Q: The target is a peptidyl-prolyl cis-trans isomerase from Sphingomonadales, and the binder is a nanobody, numbered sequentially rather than by an antibody scheme.

Target: MKKALTIFAALSFAIPAAAQDGPEAGAAGSLAWHNNQQSALHILSAADGWHRLEGGVMFRRIAGGGTGPAPTVADEVTLHYTGSFTDGEVFDNSVSRGEPATFPLSRLVEGWQIAVPYMGVGDTAEIVIPAEKAYGLDGRGPIPGGATLLFTIELLGVPSKGV

Starting binder: EVQLLESGGGEVQPGGSLRLSCAASGFTLGNYFMSWYRQAPGKQREWVSIIPGTGYINYAESVKGRFTISRDNAKNTLYLQMSSLRAEDTAVYYCARIGMLVTIEEDRFIDYWGQGTLVTVKP

A: All structures and binding effects here are computed predictions, not measurements.

Q: The first step pairs P52F in CDR2 with E105Y in CDR3. Does that undermine what our baseline, the starting binder, already does well?

A: Yes, predicted binding is worse, so neither swap stays. Binder Pro52 originally grazes target Val90, while binder Glu105 forms a salt bridge with target Arg107. Tyrosine lacks that charge, but the variant cannot be placed reliably on the target, so contacts cannot show which swap is responsible.

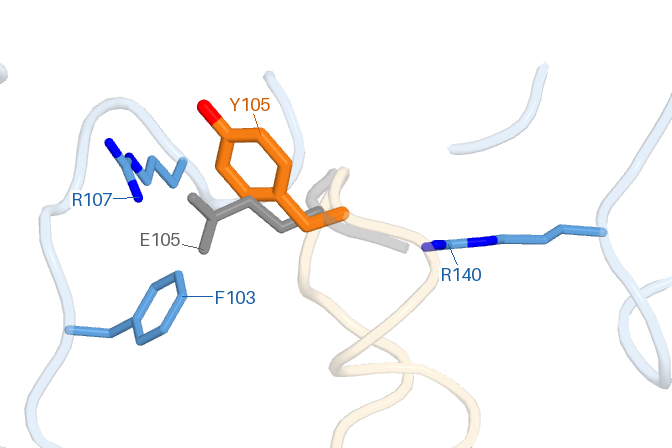
E105Y is shown with target Phe103, Arg107 and Arg140, with the old side chain gray, the new one orange and target residues blue. Each close-up shows one of several predicted models, with close polar atoms joined by dashes; a bond that most other predictions lack is treated as absent in the text.

Q: I'm tempted to drop F109Y, in CDR3. Would I miss a better binder?

A: No, it is predicted to bind about the same, and the baseline stands. Binder Phe109 rests against target Arg140 and Pro142, whereas tyrosine keeps only Arg140. A new hydrogen bond from the backbone of binder Leu101 to that arginine may compensate.

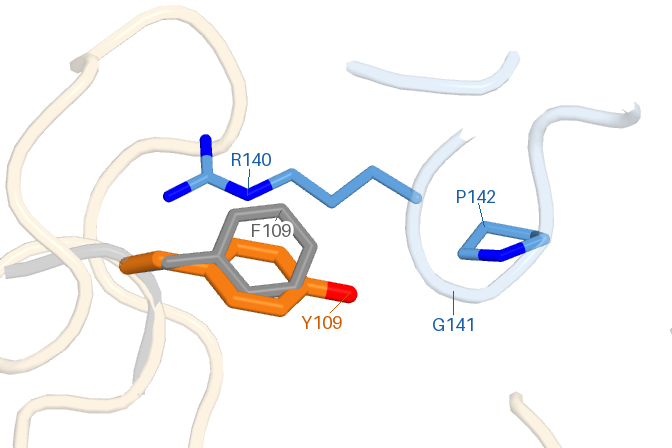
F109Y appears with target Arg140, Gly141 and Pro142, with the old binder overlaid on the new pose.

Q: Would you expect F33N in CDR1, together with T54D in CDR2, to help engage the target?

A: Yes, the pair is predicted to help, and both join the baseline. Binder Phe33 lies against target Val90, Phe91 and Asp92; asparagine trades that packing for a hydrogen bond to Asp92. Binder Thr54 only brushes target Val90, while aspartate hydrogen-bonds to target Asn93. Polar partners seem to suit this polar stretch, though neither swap can be credited alone.

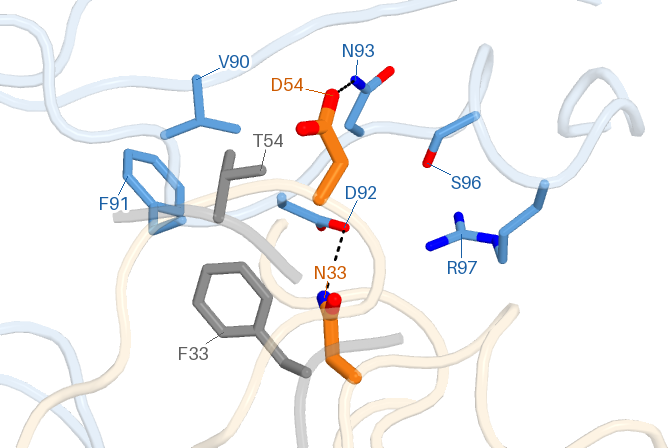
F33N and T54D are shown with target Val90, Phe91, Asp92 and Asn93.

Q: What happens to binding when CDR3 carries R108E?

A: Predicted binding stays about level, so the baseline keeps Arg108. Both side chains touch target Phe103, and glutamate adds a salt bridge to target Arg107. However, binder Glu105 loses its own bridge to that arginine, so one pairing may simply replace another.

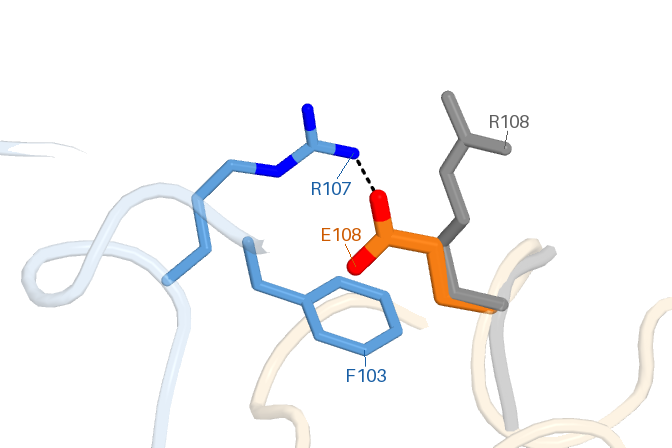
R108E is shown beside target Phe103 and Arg107.

Q: Does P52T undermine what the baseline does well?

A: No, it builds on it with a large predicted gain and is carried forward. Where proline skims target Val90, threonine packs against target Phe91. Binder Asp54 now reaches Val90, and binder Tyr56 meets target Phe85 and Phe91, although CDR3 gives up some contacts. Replacing the rigid proline may let CDR2 settle against these strands.

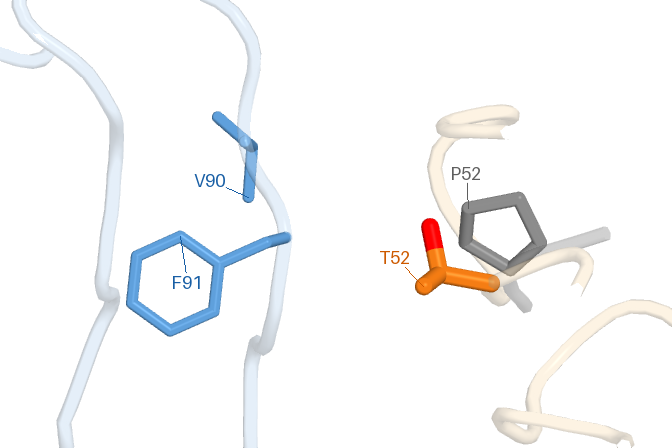
P52T is shown beside target Val90 and Phe91.

Q: Suppose I drop T52W from the panel. Would I lose a better binder?

A: No, drop it; predicted binding declines, and Thr52 stays. Tryptophan reaches beyond target Phe91 to Phe85 and Pro142, but the hydrogen bonds from binder Asn33 to the target Asp92 side chain and from binder Asp54 to target Asn93 disappear. Its bulk probably displaces its neighbours.

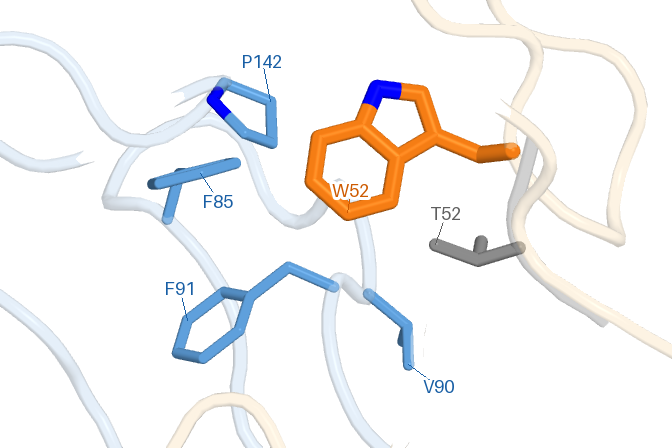
T52W appears with target Phe85, Val90, Phe91 and Pro142.

Q: Should T52F help the binder engage?

A: No, it is expected to hinder engagement and is left out. Phenylalanine touches target Phe91 just as threonine does, but binder Tyr56 loses that contact, and binder Asp54 loses target Val90 and its bond to Asn93. The ring seems to crowd the loop without finding a new partner.

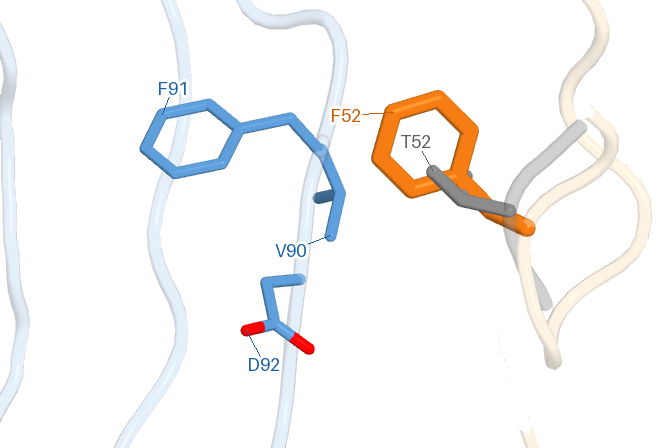
T52F appears with target Val90, Phe91 and Asp92.

Q: What happens with R108E on the present baseline, which has Thr52?

A: Predicted binding improves, and Glu108 is kept. In this baseline, binder Arg108 touches target Phe103 but sits near the equally positive target Arg107. Glutamate gives up that packing for a salt bridge to Arg107, and binder Phe109 gains contact with target Tyr135 and Pro142. This time no bridge from binder Glu105 is sacrificed, which may explain why the same swap fares differently.

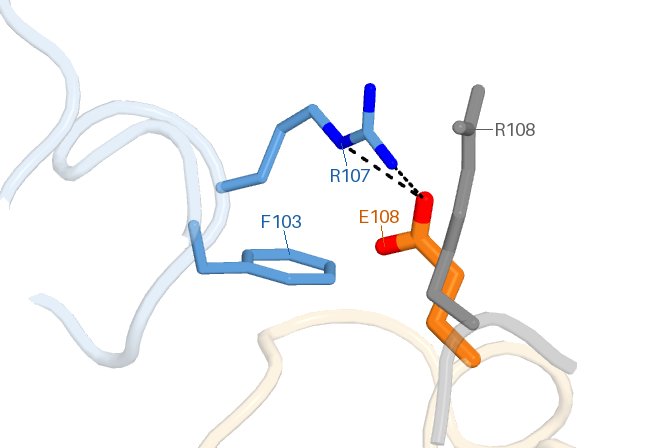
R108E is drawn with target Phe103 and Arg107.

Q: Does T52Y undermine this new baseline?

A: Yes, predicted binding is far worse, so Thr52 remains. Tyrosine keeps the contact with target Phe91, but binder Asn33 and Asp54 lose their hydrogen bonds to target Asp92 and Asn93. Tyrosine and threonine both carry a hydroxyl, so size is the likely problem.

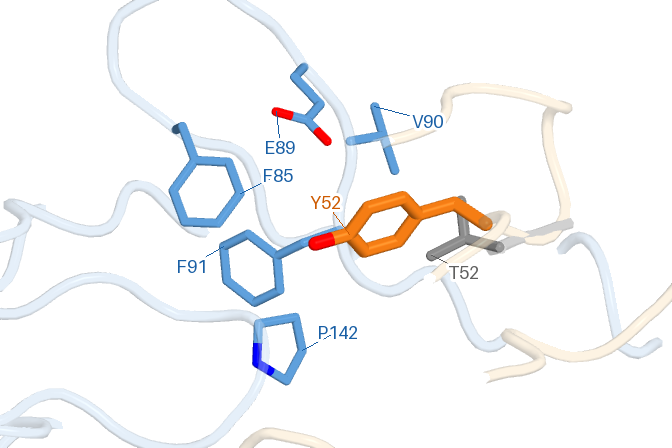
T52Y appears with target Phe85, Glu89, Val90, Phe91 and Pro142.

Q: I'm tempted to skip T52W combined with I104Y in CDR3. Would I miss an improvement?

A: No, modelled binding declines, and neither is kept. Binder Ile104 lies against target Arg107 and Leu108. Tyrosine preserves its backbone bonds, packs against target Leu108, Val109 and Tyr135, and hydrogen-bonds to the backbone of target Glu110 and Ala134. Binder Trp52 also broadens its packing, but the bonds to target Asp92 and Asn93 vanish again. That loss may outweigh the gains; the effect of I104Y alone is unknown.

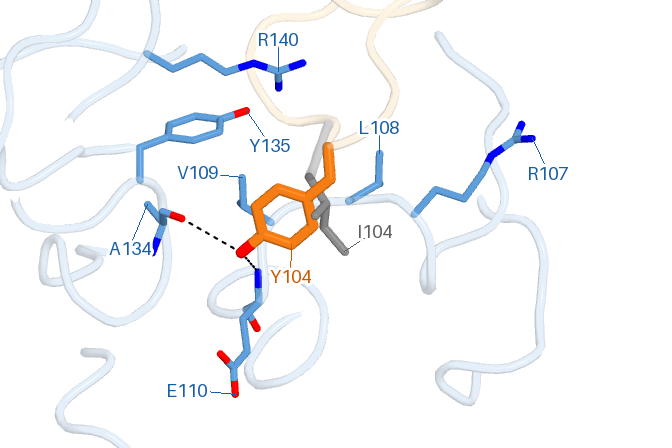
I104Y is shown with target Arg107, Leu108, Val109, Glu110, Ala134 and Tyr135.

Q: Would you expect N33D with I104L to help?

A: No, the pair is predicted to hinder binding, and the baseline holds. Binder Asn33 can donate a hydrogen bond to target Asp92, whereas aspartate puts a negative charge beside another. Binder Leu104 keeps isoleucine's packing and adds target Val109, but loses a backbone bond to target Arg140. Repulsion is a plausible cause, though this step does not separate the swaps.

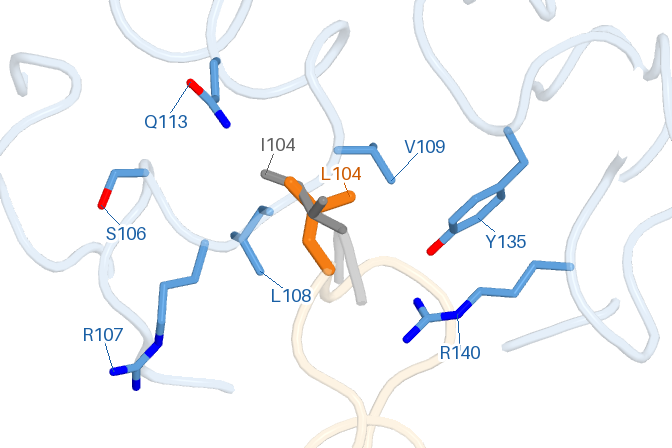
I104L is shown with target Arg107, Leu108, Val109 and Arg140.

Q: What does T52F do to binding now that the binder has Glu108?

A: Predicted binding deteriorates sharply, so the swap is set aside. The ring still meets target Phe91, but the hydrogen bonds of binder Asn33 and Asp54 go. Asp54 also ends up near the negative target Glu89, which probably adds repulsion.

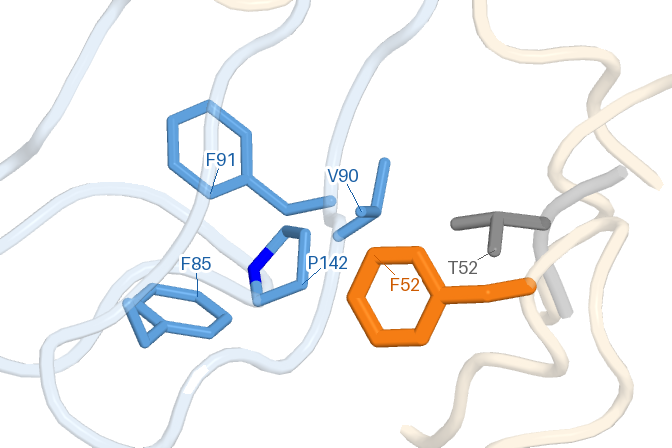
T52F is drawn with target Phe85, Val90, Phe91 and Pro142.

Q: And does T52W alone undermine this baseline?

A: Yes, by a large predicted margin, and Thr52 stays. Tryptophan again adds target Phe85 and Pro142 to the Phe91 contact, while the same hydrogen bonds break and binder Asp54 approaches target Glu89. Extra packing apparently cannot repay the disruption around it.

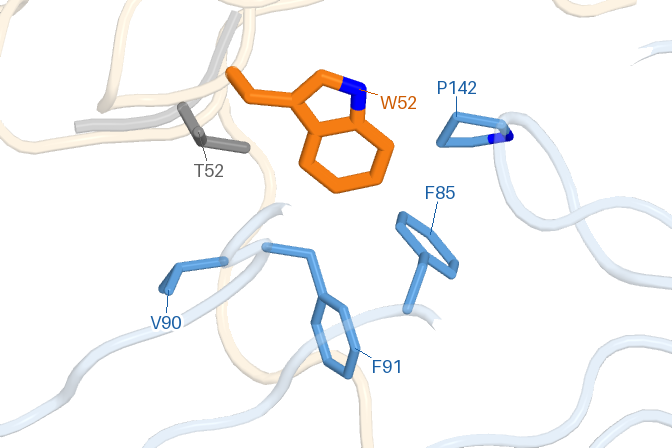
T52W is drawn with target Phe85, Val90, Phe91 and Pro142.

Q: If I drop the pair Y32D in CDR1 and G99L in CDR3, do I miss a better binder?

A: No, predicted binding is about the same, so the baseline is unchanged. Binder Tyr32 leans on target Arg97, and aspartate adds a salt bridge there. Binder Leu99 retains glycine's backbone bond to Arg97 and reaches target Phe103. Losses nearby may offset this: binder Met100 leaves target Ala101, and binder Thr103 leaves target Phe103.

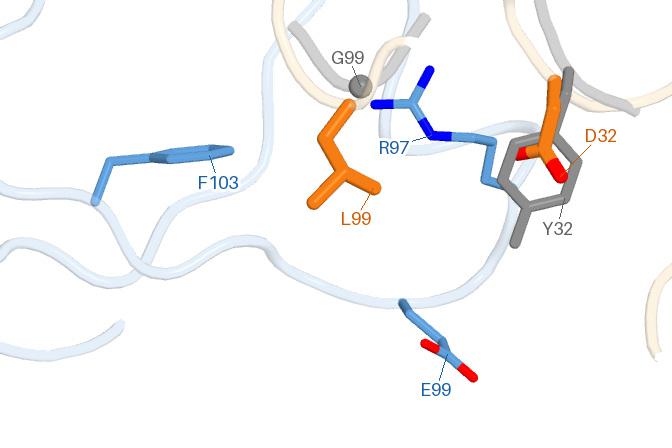
G99L and Y32D appear with target Arg97, Glu99 and Phe103.

Q: Would F109Y with I110P, both in CDR3, help engagement?

A: No, modelled engagement seems unaffected, and neither is adopted. Binder Tyr109 keeps phenylalanine's contacts with target Arg140 and Pro142 but loses Tyr135. Binder position 110 has no consistent target contact as either isoleucine or proline, which may explain the tolerance.

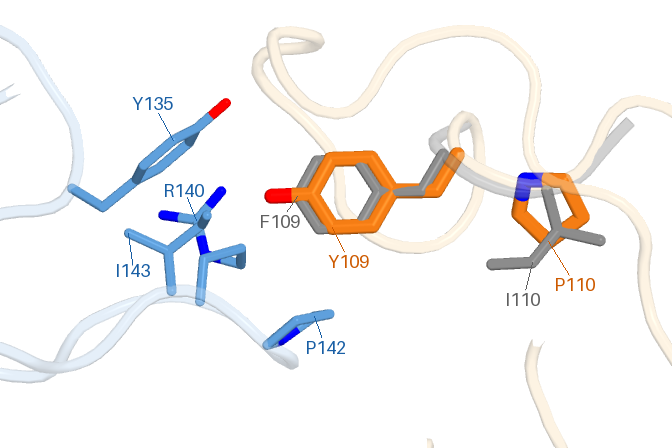
F109Y and I110P appear with target Tyr135, Arg140, Pro142 and Ile143.

Q: What happens when CDR2 carries Y56K?

A: Predicted binding deteriorates greatly, so Tyr56 stays. Its ring lies against target Phe85, Glu89 and Phe91, whereas lysine hardly reaches Glu89 despite their opposite charges. Binder Thr52 also loses target Phe91, and binder Asp54 loses target Val90 and its bond to Asn93. The ring probably helps seat the whole loop.

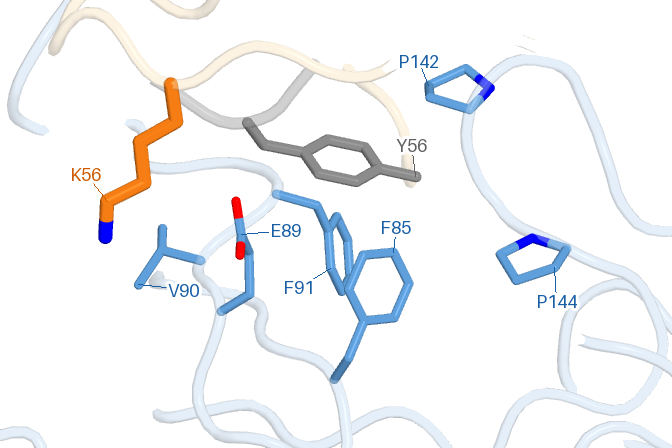
Y56K is shown with target Phe85, Glu89, Val90 and Phe91.

Q: Which design comes out best overall?

A: The one carrying F33N, P52T, T54D and R108E. It is predicted to bind far better than the start, with a confidently modelled interface.

Final binder: EVQLLESGGGEVQPGGSLRLSCAASGFTLGNYNMSWYRQAPGKQREWVSIITGDGYINYAESVKGRFTISRDNAKNTLYLQMSSLRAEDTAVYYCARIGMLVTIEEDEFIDYWGQGTLVTVKP

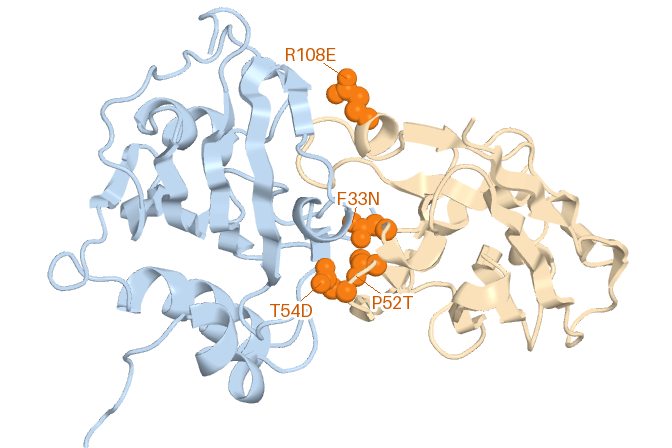
The whole final complex shows the target in pale blue and the binder in pale orange, with side chains that differ from the start as orange spheres.

Q: So what does this target want from a binder?

A: The predictions favor a CDR3 that sets hydrophobic Met100, Leu101 and Val102 against the target's aromatic residues, including Tyr81, Phe91 and Trp112, while binder Val102 and Ile104 pair backbone to backbone with target Val109 and Arg107. Binder Trp47 and Ile50 cover target Pro142. These roles rest on contacts, since no step isolates them. Binder position 109 accepts phenylalanine or tyrosine, and with Thr52 present, glutamate is favored at 108, facing target Arg107.

Along the target's strands, the predictions favor small threonine at binder position 52, aromatic tyrosine at 56, and the Asn33 and Asp54 pair bonding to target Asp92 and Asn93. They argue against aromatic bulk at 52, lysine at 56 and probably negative charge at 33. Above all, they discourage adding contact at one position at the cost of its neighbours' hydrogen bonds.